Substitutions in a minibinder against a tail protein

The target is a tail protein from metagenomes, possibly a single domain of it: MPGETDQVKWRGVRPIYGIRGVWPAIDAVRVEAWKSAVGVAIETIYTVPANKKLFIASCFISSRLSANAACYGQVIVTDSGAVVKVYPYIHEYEIAGQMATGMYYMPALEAEAGWLVKVKSSHADLIATGIIHGWLEDA

The starting minibinder is: QKYSPKVSIQEAQQILVQLQQEGKDNPEIRREARRELKRFKQQAAEQTDGSARMELARELIANLEENLQ

Predicted complex (target, then binder):
């Protein structure tokens, strides 16, 4: 099968939005997951299954701050030993109220098997709900 | 009485994302990130308060340093 087995590498130039993480593989499994961190807390949104890789296409934080306070909500990705590997999204708050903010990633962010996607709330008066969308592929 | 620019949490976070996506094998991205890291460190040194925002900024700076080693 000439052409299909020809590993044509871009000539020293990687496509900006390209081959990896732009389009799910045909057998990719959709992931939609969320979790709330209430007060000063960190909670796990999603654990990447063994032998899989997670592609994070978007990450949002939906928040409620019950009193004026300088604080933040944060989504992080850690390995199984709690070492932070990626900081997908962070939002700062100050004025009481509710809001939702987030990002889309092109190409998607990658998380390895066994890694954990977590949401953190930095303040007693904050509820931060971390929401991710993406897909799984074989590692 | 000059307004001192604050460390941009959003800019620092975006650089971390870019390093994760493309930075391992791209010297230009890494060089730019090192330049931005130097700027962030200077800005943080000019901001001595212990606010949650500055704690987060310092955490992001430390993570940038780790990723650029």
């Amino acid at each position: 099968m000439p052409g299909e087995t020809d590993q044509v590498k871009w000539r020293g130039v990687r496509p900006i939005y390209g081959i990896r993480g732009v389009w799910p593989a045909i057998d990719a499994v959709r992931v939609e997951a969320w979790k709330s961190a209430v007060g000063v807390a960190i909670e796990t949104i999603y654990t990447v299954p063994a032998n899989k890789k997670l592609f994070i296409a978007s990450c949002f934080i939906s928040s409620r701050l019950s009193a004026n306070a300088a604080c933040y909500g944060q989504v992080i990705v850690t390995d199984s030993g709690a070492v932070v590997k990626v900081y997908p999204y962070i939002h700062e708050y100050e004025i009481a109220g509710q809001m939702a903010t987030g990002m889309y990633y092109m190409p998607a962010l990658e998380a390895e098997a066994g890694w954990l996607v977590k949401v953190k709330s930095s303040h007693a008066d904050l509820i931060a709900t971390g929401i991710i969308h993406g897909w799984l592929e074989d590692a | 009485q000059k307004y001192s620019p604050k460390v941009s949490i959003q800019e620092a976070q975006q650089i971390l994302v870019q390093l994760q996506q493309e930075g391992k094998d791209n010297p230009e991205i890494r060089r730019e990130a090192r330049r931005e890291l130097k700027r962030f460190k200077q800005q943080a040194a000019e901001q001595t308060d212990g606010s949650a925002r500055m704690e987060l900024a310092r955490e992001l700076i430390a993570n940038l340093e780790e990723n650029l080693q």

Every structure and every shift in binding described here comes from computation, not from measurement.

The first mutant, V17Y/E22W, is a poorer predicted binder than the starting design, which remains the parent sequence. In binder helix 1, Val17 rests against target Tyr105, while Glu22 has no lasting contact. The mutant cannot be placed reliably on the target. A tyrosine may be too bulky for the space valine fills, but either substitution could be responsible.

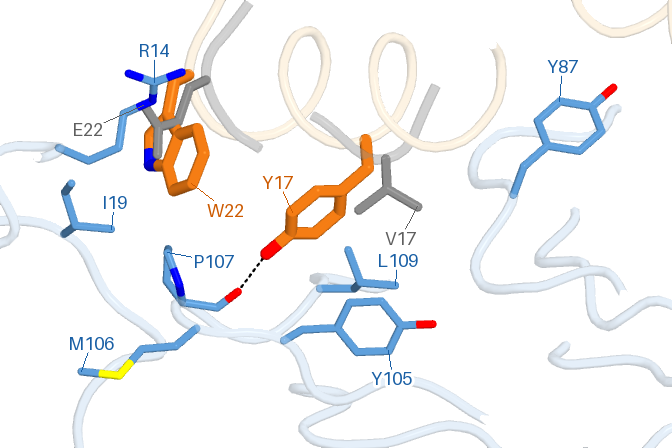
V17Y/E22W near target Tyr105, Met106 and Pro107, with old side chains in gray, new ones in orange and target residues in blue. Throughout, dashed lines are the polar contacts of just the one model drawn; only those that persist from model to model count as bonds in the text.

R53H/L60D, in helix 3, gives a far poorer predicted binder. In the parent sequence, Arg53 forms a salt bridge with target Glu92, and Leu60 lies against target Tyr87 and Ile90. No dependable model of the new complex emerges. Histidine is mostly uncharged and aspartate is costly to bury, so both interactions plausibly suffer.

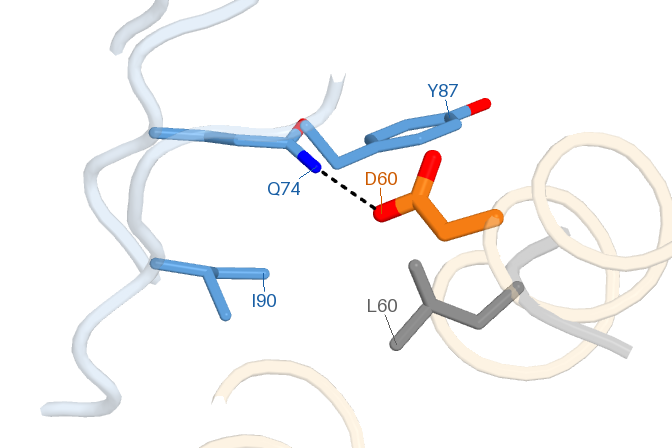
L60D beside target Gln74, Tyr87 and Ile90.

With N63H, the design becomes a better predicted binder. This helix 3 position touches target Tyr87 before and after, and the histidine ring may offer the tyrosine a broader surface than the amide does. Binder Gln14 also gains a contact with target Met103. His63 joins the parent sequence.

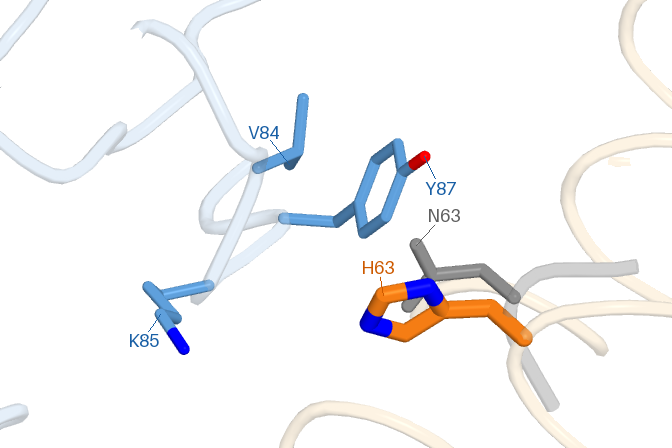
N63H with target Val84, Lys85 and Tyr87.

Q13N/E59M is a much poorer predicted binder. Gln13 in helix 1 hydrogen bonds to the backbone of target Tyr87 and Pro88, and Glu59 in helix 3 hydrogen bonds to the same tyrosine. The mutant's placement is uncertain, but the shorter asparagine may not reach the backbone, and methionine is a weak hydrogen bond partner.

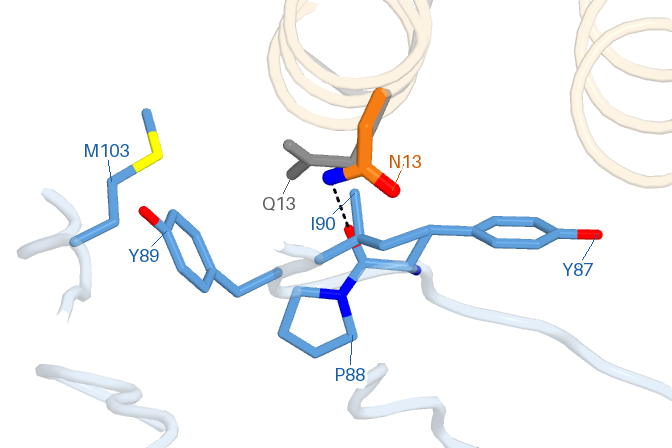
Q13N alongside target Tyr87, Pro88, Tyr89 and Ile90.

Combining Q13V/A52Y/R53K also yields a far poorer predicted binder, with no trustworthy bound structure. Valine lacks the amide with which Gln13 bonds to the target backbone. Tyrosine adds bulk where Ala52 in helix 3 only grazes target Tyr72, while lysine preserves the positive charge facing target Glu92. Their separate effects cannot be read from this mutant.

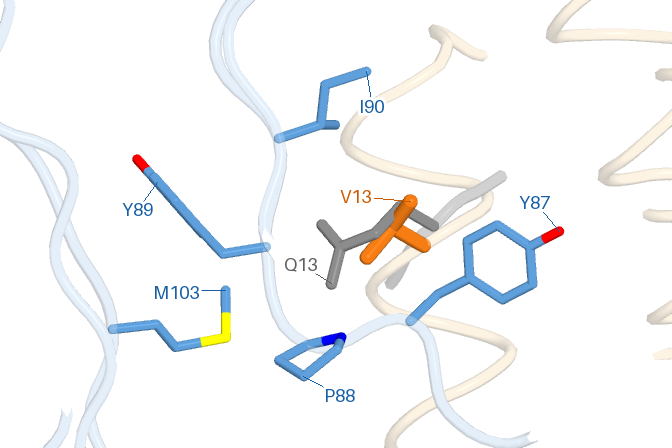
Q13V near target Tyr87, Pro88, Ile90 and Met103.

A52T/L60M makes a poorer predicted binder. A branched threonine replaces the small alanine near target Tyr72, and a flexible methionine replaces the leucine against target Tyr87 and Ile90. Shape may matter here as well as hydrophobicity, though the modelled complex is too uncertain to show it.

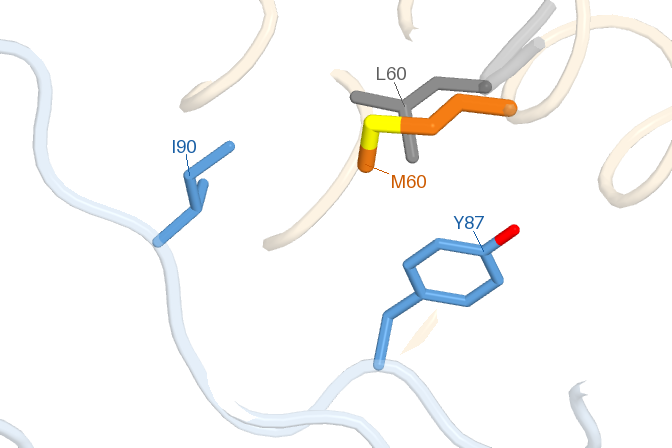
L60M next to target Tyr87 and Ile90.

The helix 1 mutant Q10R/Q13Y/Q14D is a poorer predicted binder. Where Gln10 only brushes target Ile90, Arg10 lies against target Tyr89 and hydrogen bonds to it. Tyr13 bonds to target Gln74 but gives up the glutamine's bonds to the target backbone. Asp14 retains little contact with target Met103, and binder Leu60 loses target Ile90. The losses appear to outweigh the gains.

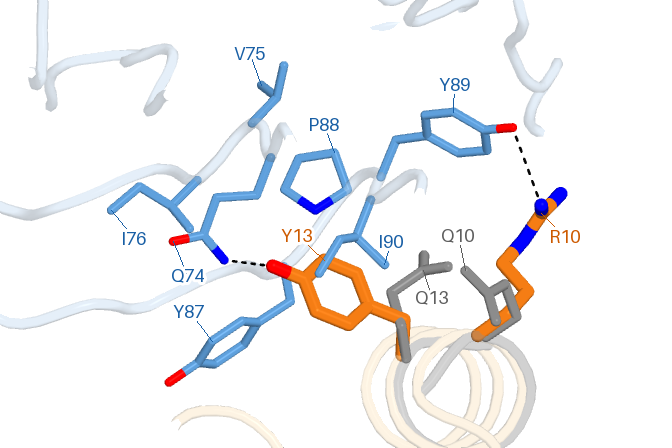
Q13Y and Q10R with target Gln74, Tyr87, Tyr89 and Ile90.

V17K/H63E results in a far poorer predicted binder. Binder Val17 sits against target Pro88 and Tyr105, and His63 against target Tyr87. Both substitutions bring charge to these largely nonpolar rings, a possible penalty, although the mutant has no reliable bound model to confirm it.

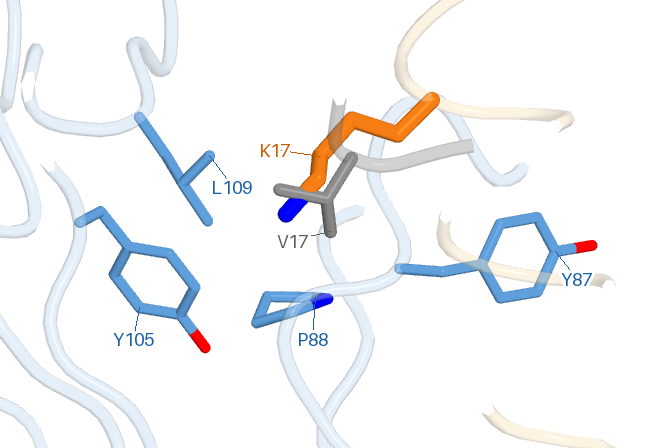
V17K near target Tyr87, Pro88, Tyr105 and Leu109.

E22F alone produces a poorer predicted binder. Unlike the glutamate, Phe22 settles against target Pro107, a common pairing for an aromatic ring. However, binder Leu60 again parts from target Ile90, suggesting a cost elsewhere. The parent sequence still carries only N63H.

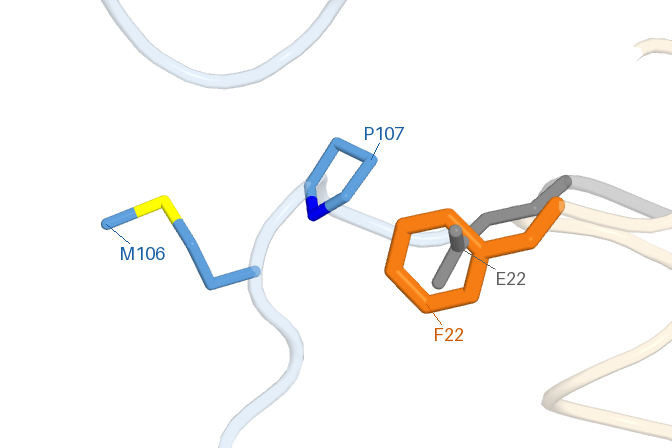
E22F beside target Met106 and Pro107.

I9L/L16F/R53K is a far better predicted binder and becomes the parent sequence. Arg53 engages only target Glu92, whereas Lys53 forms salt bridges with both Glu92 and Glu94, hydrogen bonds to the backbone of target Tyr93, and fits against target Ala70 and Cys71. In helix 1, Leu9 keeps the isoleucine's contacts with target Ile90 and Glu92 and adds a backbone hydrogen bond to Glu92, as does binder Gln10. Phe16 meets target Tyr87, like the leucine it replaces. Binder Gln13 trades its bonds to the backbone of target Tyr87 and Pro88 for one to target Gln74. This mutant alone cannot apportion the credit.

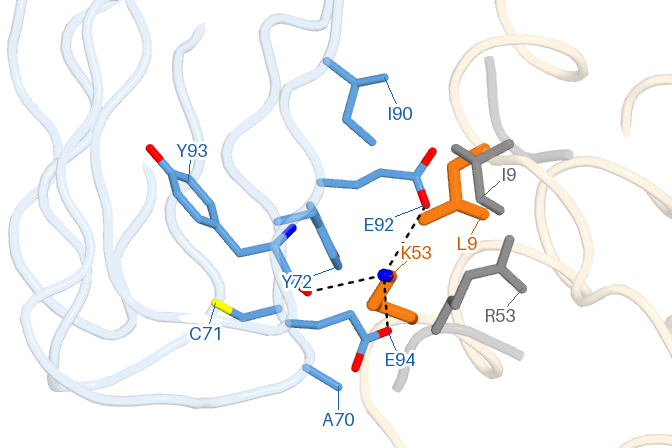
R53K and I9L with target Ala70, Cys71, Ile90, Glu92, Tyr93 and Glu94.

The reversion K53R gives a far poorer predicted binder. Arginine keeps the salt bridge to target Glu92 but loses target Ala70, Cys71, Tyr93 and Glu94. This isolates Lys53 as important and shows that charge alone is insufficient. Lysine's compact tip probably fits where arginine's broad guanidinium cannot.

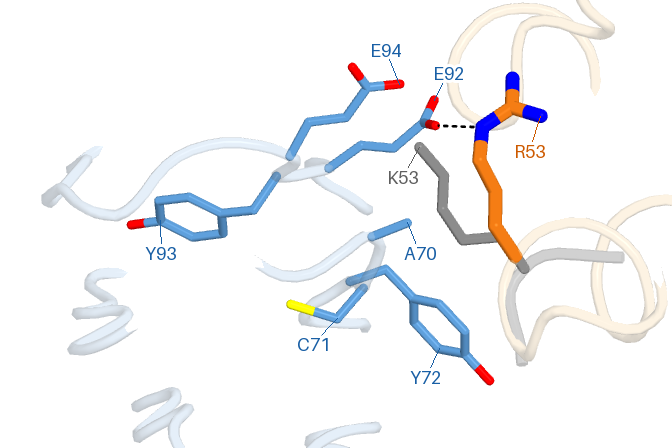
K53R among target Ala70, Cys71, Glu92, Tyr93 and Glu94.

L9I/A52P is also a much poorer predicted binder. Ile9 still touches target Ile90 and Glu92, but binder positions 9 and 10 lose their backbone bonds to Glu92. Pro52, like alanine, only skims target Tyr72, and neighbouring binder Lys53 loses target Ala70. Proline may distort helix 3, so either substitution could contribute.

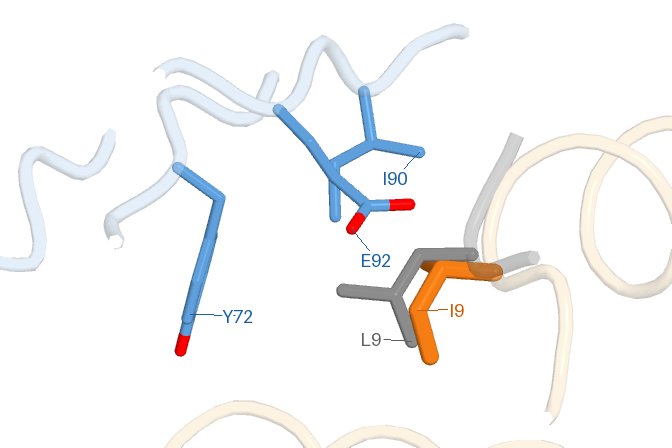
L9I beside target Tyr72, Ile90 and Glu92.

With L9I/Q20Y, the design is a far poorer predicted binder. In helix 1, Tyr20 keeps the glutamine's contact with target Val86 and adds a hydrogen bond to the backbone of target Glu110. Ile9 again lacks the backbone bond to target Glu92, perhaps because branching close to the main chain hinders the approach.

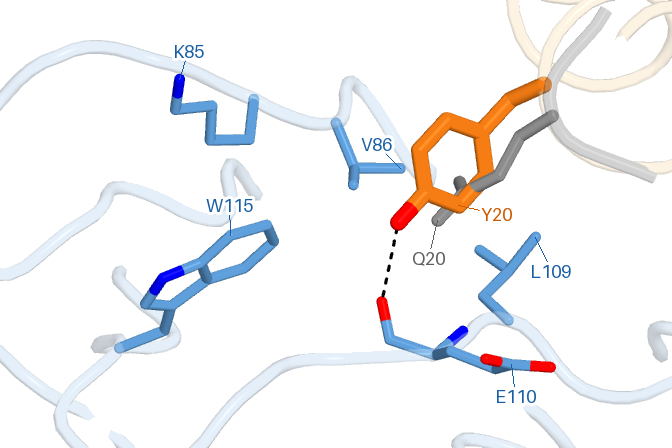
Q20Y near target Val86, Leu109, Glu110 and Trp115.

K53Y makes a far poorer predicted binder. Tyrosine touches and hydrogen bonds to target Glu92, but both of lysine's salt bridges disappear, along with its bond to target Tyr93. A bulky, neutral ring seems ill suited to this acidic site.

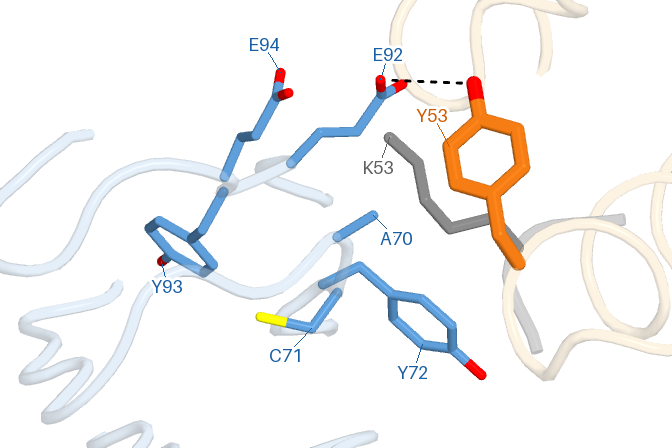
K53Y with target Ala70, Cys71, Glu92, Tyr93 and Glu94.

On its own, Q20Y is a poorer predicted binder. Tyr20 again keeps target Val86 and gains the bond to target Glu110, so the contacts do not explain the decline. The drop is smaller than with L9I/Q20Y, which supports a preference for leucine at position 9.

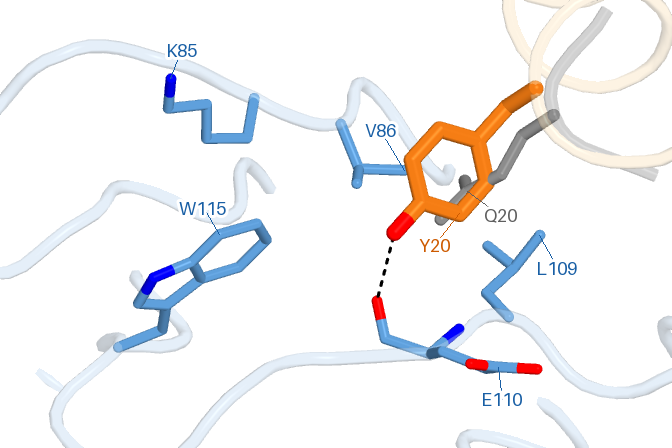
Q20Y alongside target Lys85, Val86 and Glu110.

Q20Y/E22F yields a better predicted binder, and both substitutions enter the parent sequence. Tyr20 retains target Val86 and bonds to the backbone of target Glu110, while Phe22 reaches target Pro107, where glutamate has no lasting contact. Binder Gln13 regains its bonds to the backbone of target Tyr87 and Pro88, giving up those to target Gln74 and Tyr89. Each substitution is unfavorable alone, so the two may cooperate in seating helix 1. However, E22F alone is tested on an earlier parent sequence, so its benefit could instead depend on I9L/L16F/R53K.

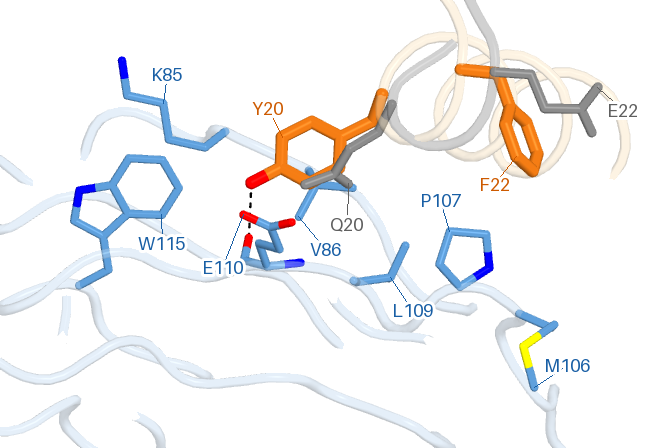
Q20Y/E22F with target Val86, Pro107, Leu109 and Glu110.

The best design overall carries I9L/L16F/Q20Y/E22F/R53K/N63H. It is a far better predicted binder than the starting design, with a confidently modelled interface. Its sequence is: QKYSPKVSLQEAQQIFVQLYQFGKDNPEIRREARRELKRFKQQAAEQTDGSAKMELARELIAHLEENLQ

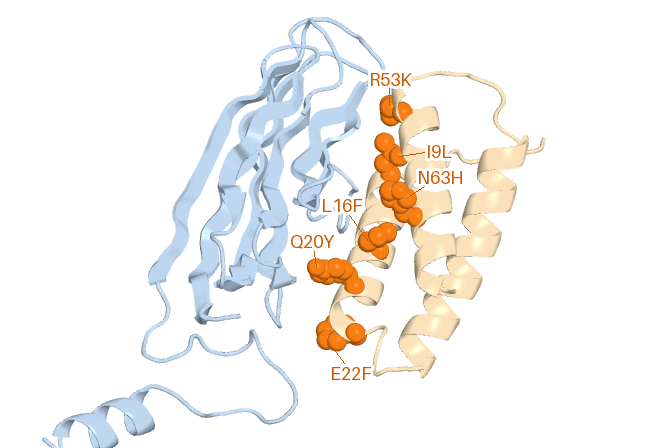
The whole final complex, with the target in pale blue, the binder in pale orange and side chains that differ from the start as orange spheres.

The predictions favor a binder whose helices 1 and 3 cover target Tyr87 and Ile90 and engage the acidic pair Glu92 and Glu94. The clearest preferences are lysine at binder position 53, reaching both glutamates, and leucine at 9, allowing a backbone bond to target Glu92. Around target Tyr87, the favored design offers hydrogen bonds from Gln13 and Glu59, rings from Phe16 and His63, and nonpolar surface from Leu60. Binder Val17 fits against target Pro88 and Tyr105, and aromatic residues at 20 and 22, introduced together, extend the interface. The predictions argue against arginine or tyrosine at 53 and isoleucine at 9. Less certainly, since these substitutions appear only in combinations, they also discourage replacing Gln13 or Ala52, adding bulk or charge at 17, and placing acidic side chains at 60 or 63.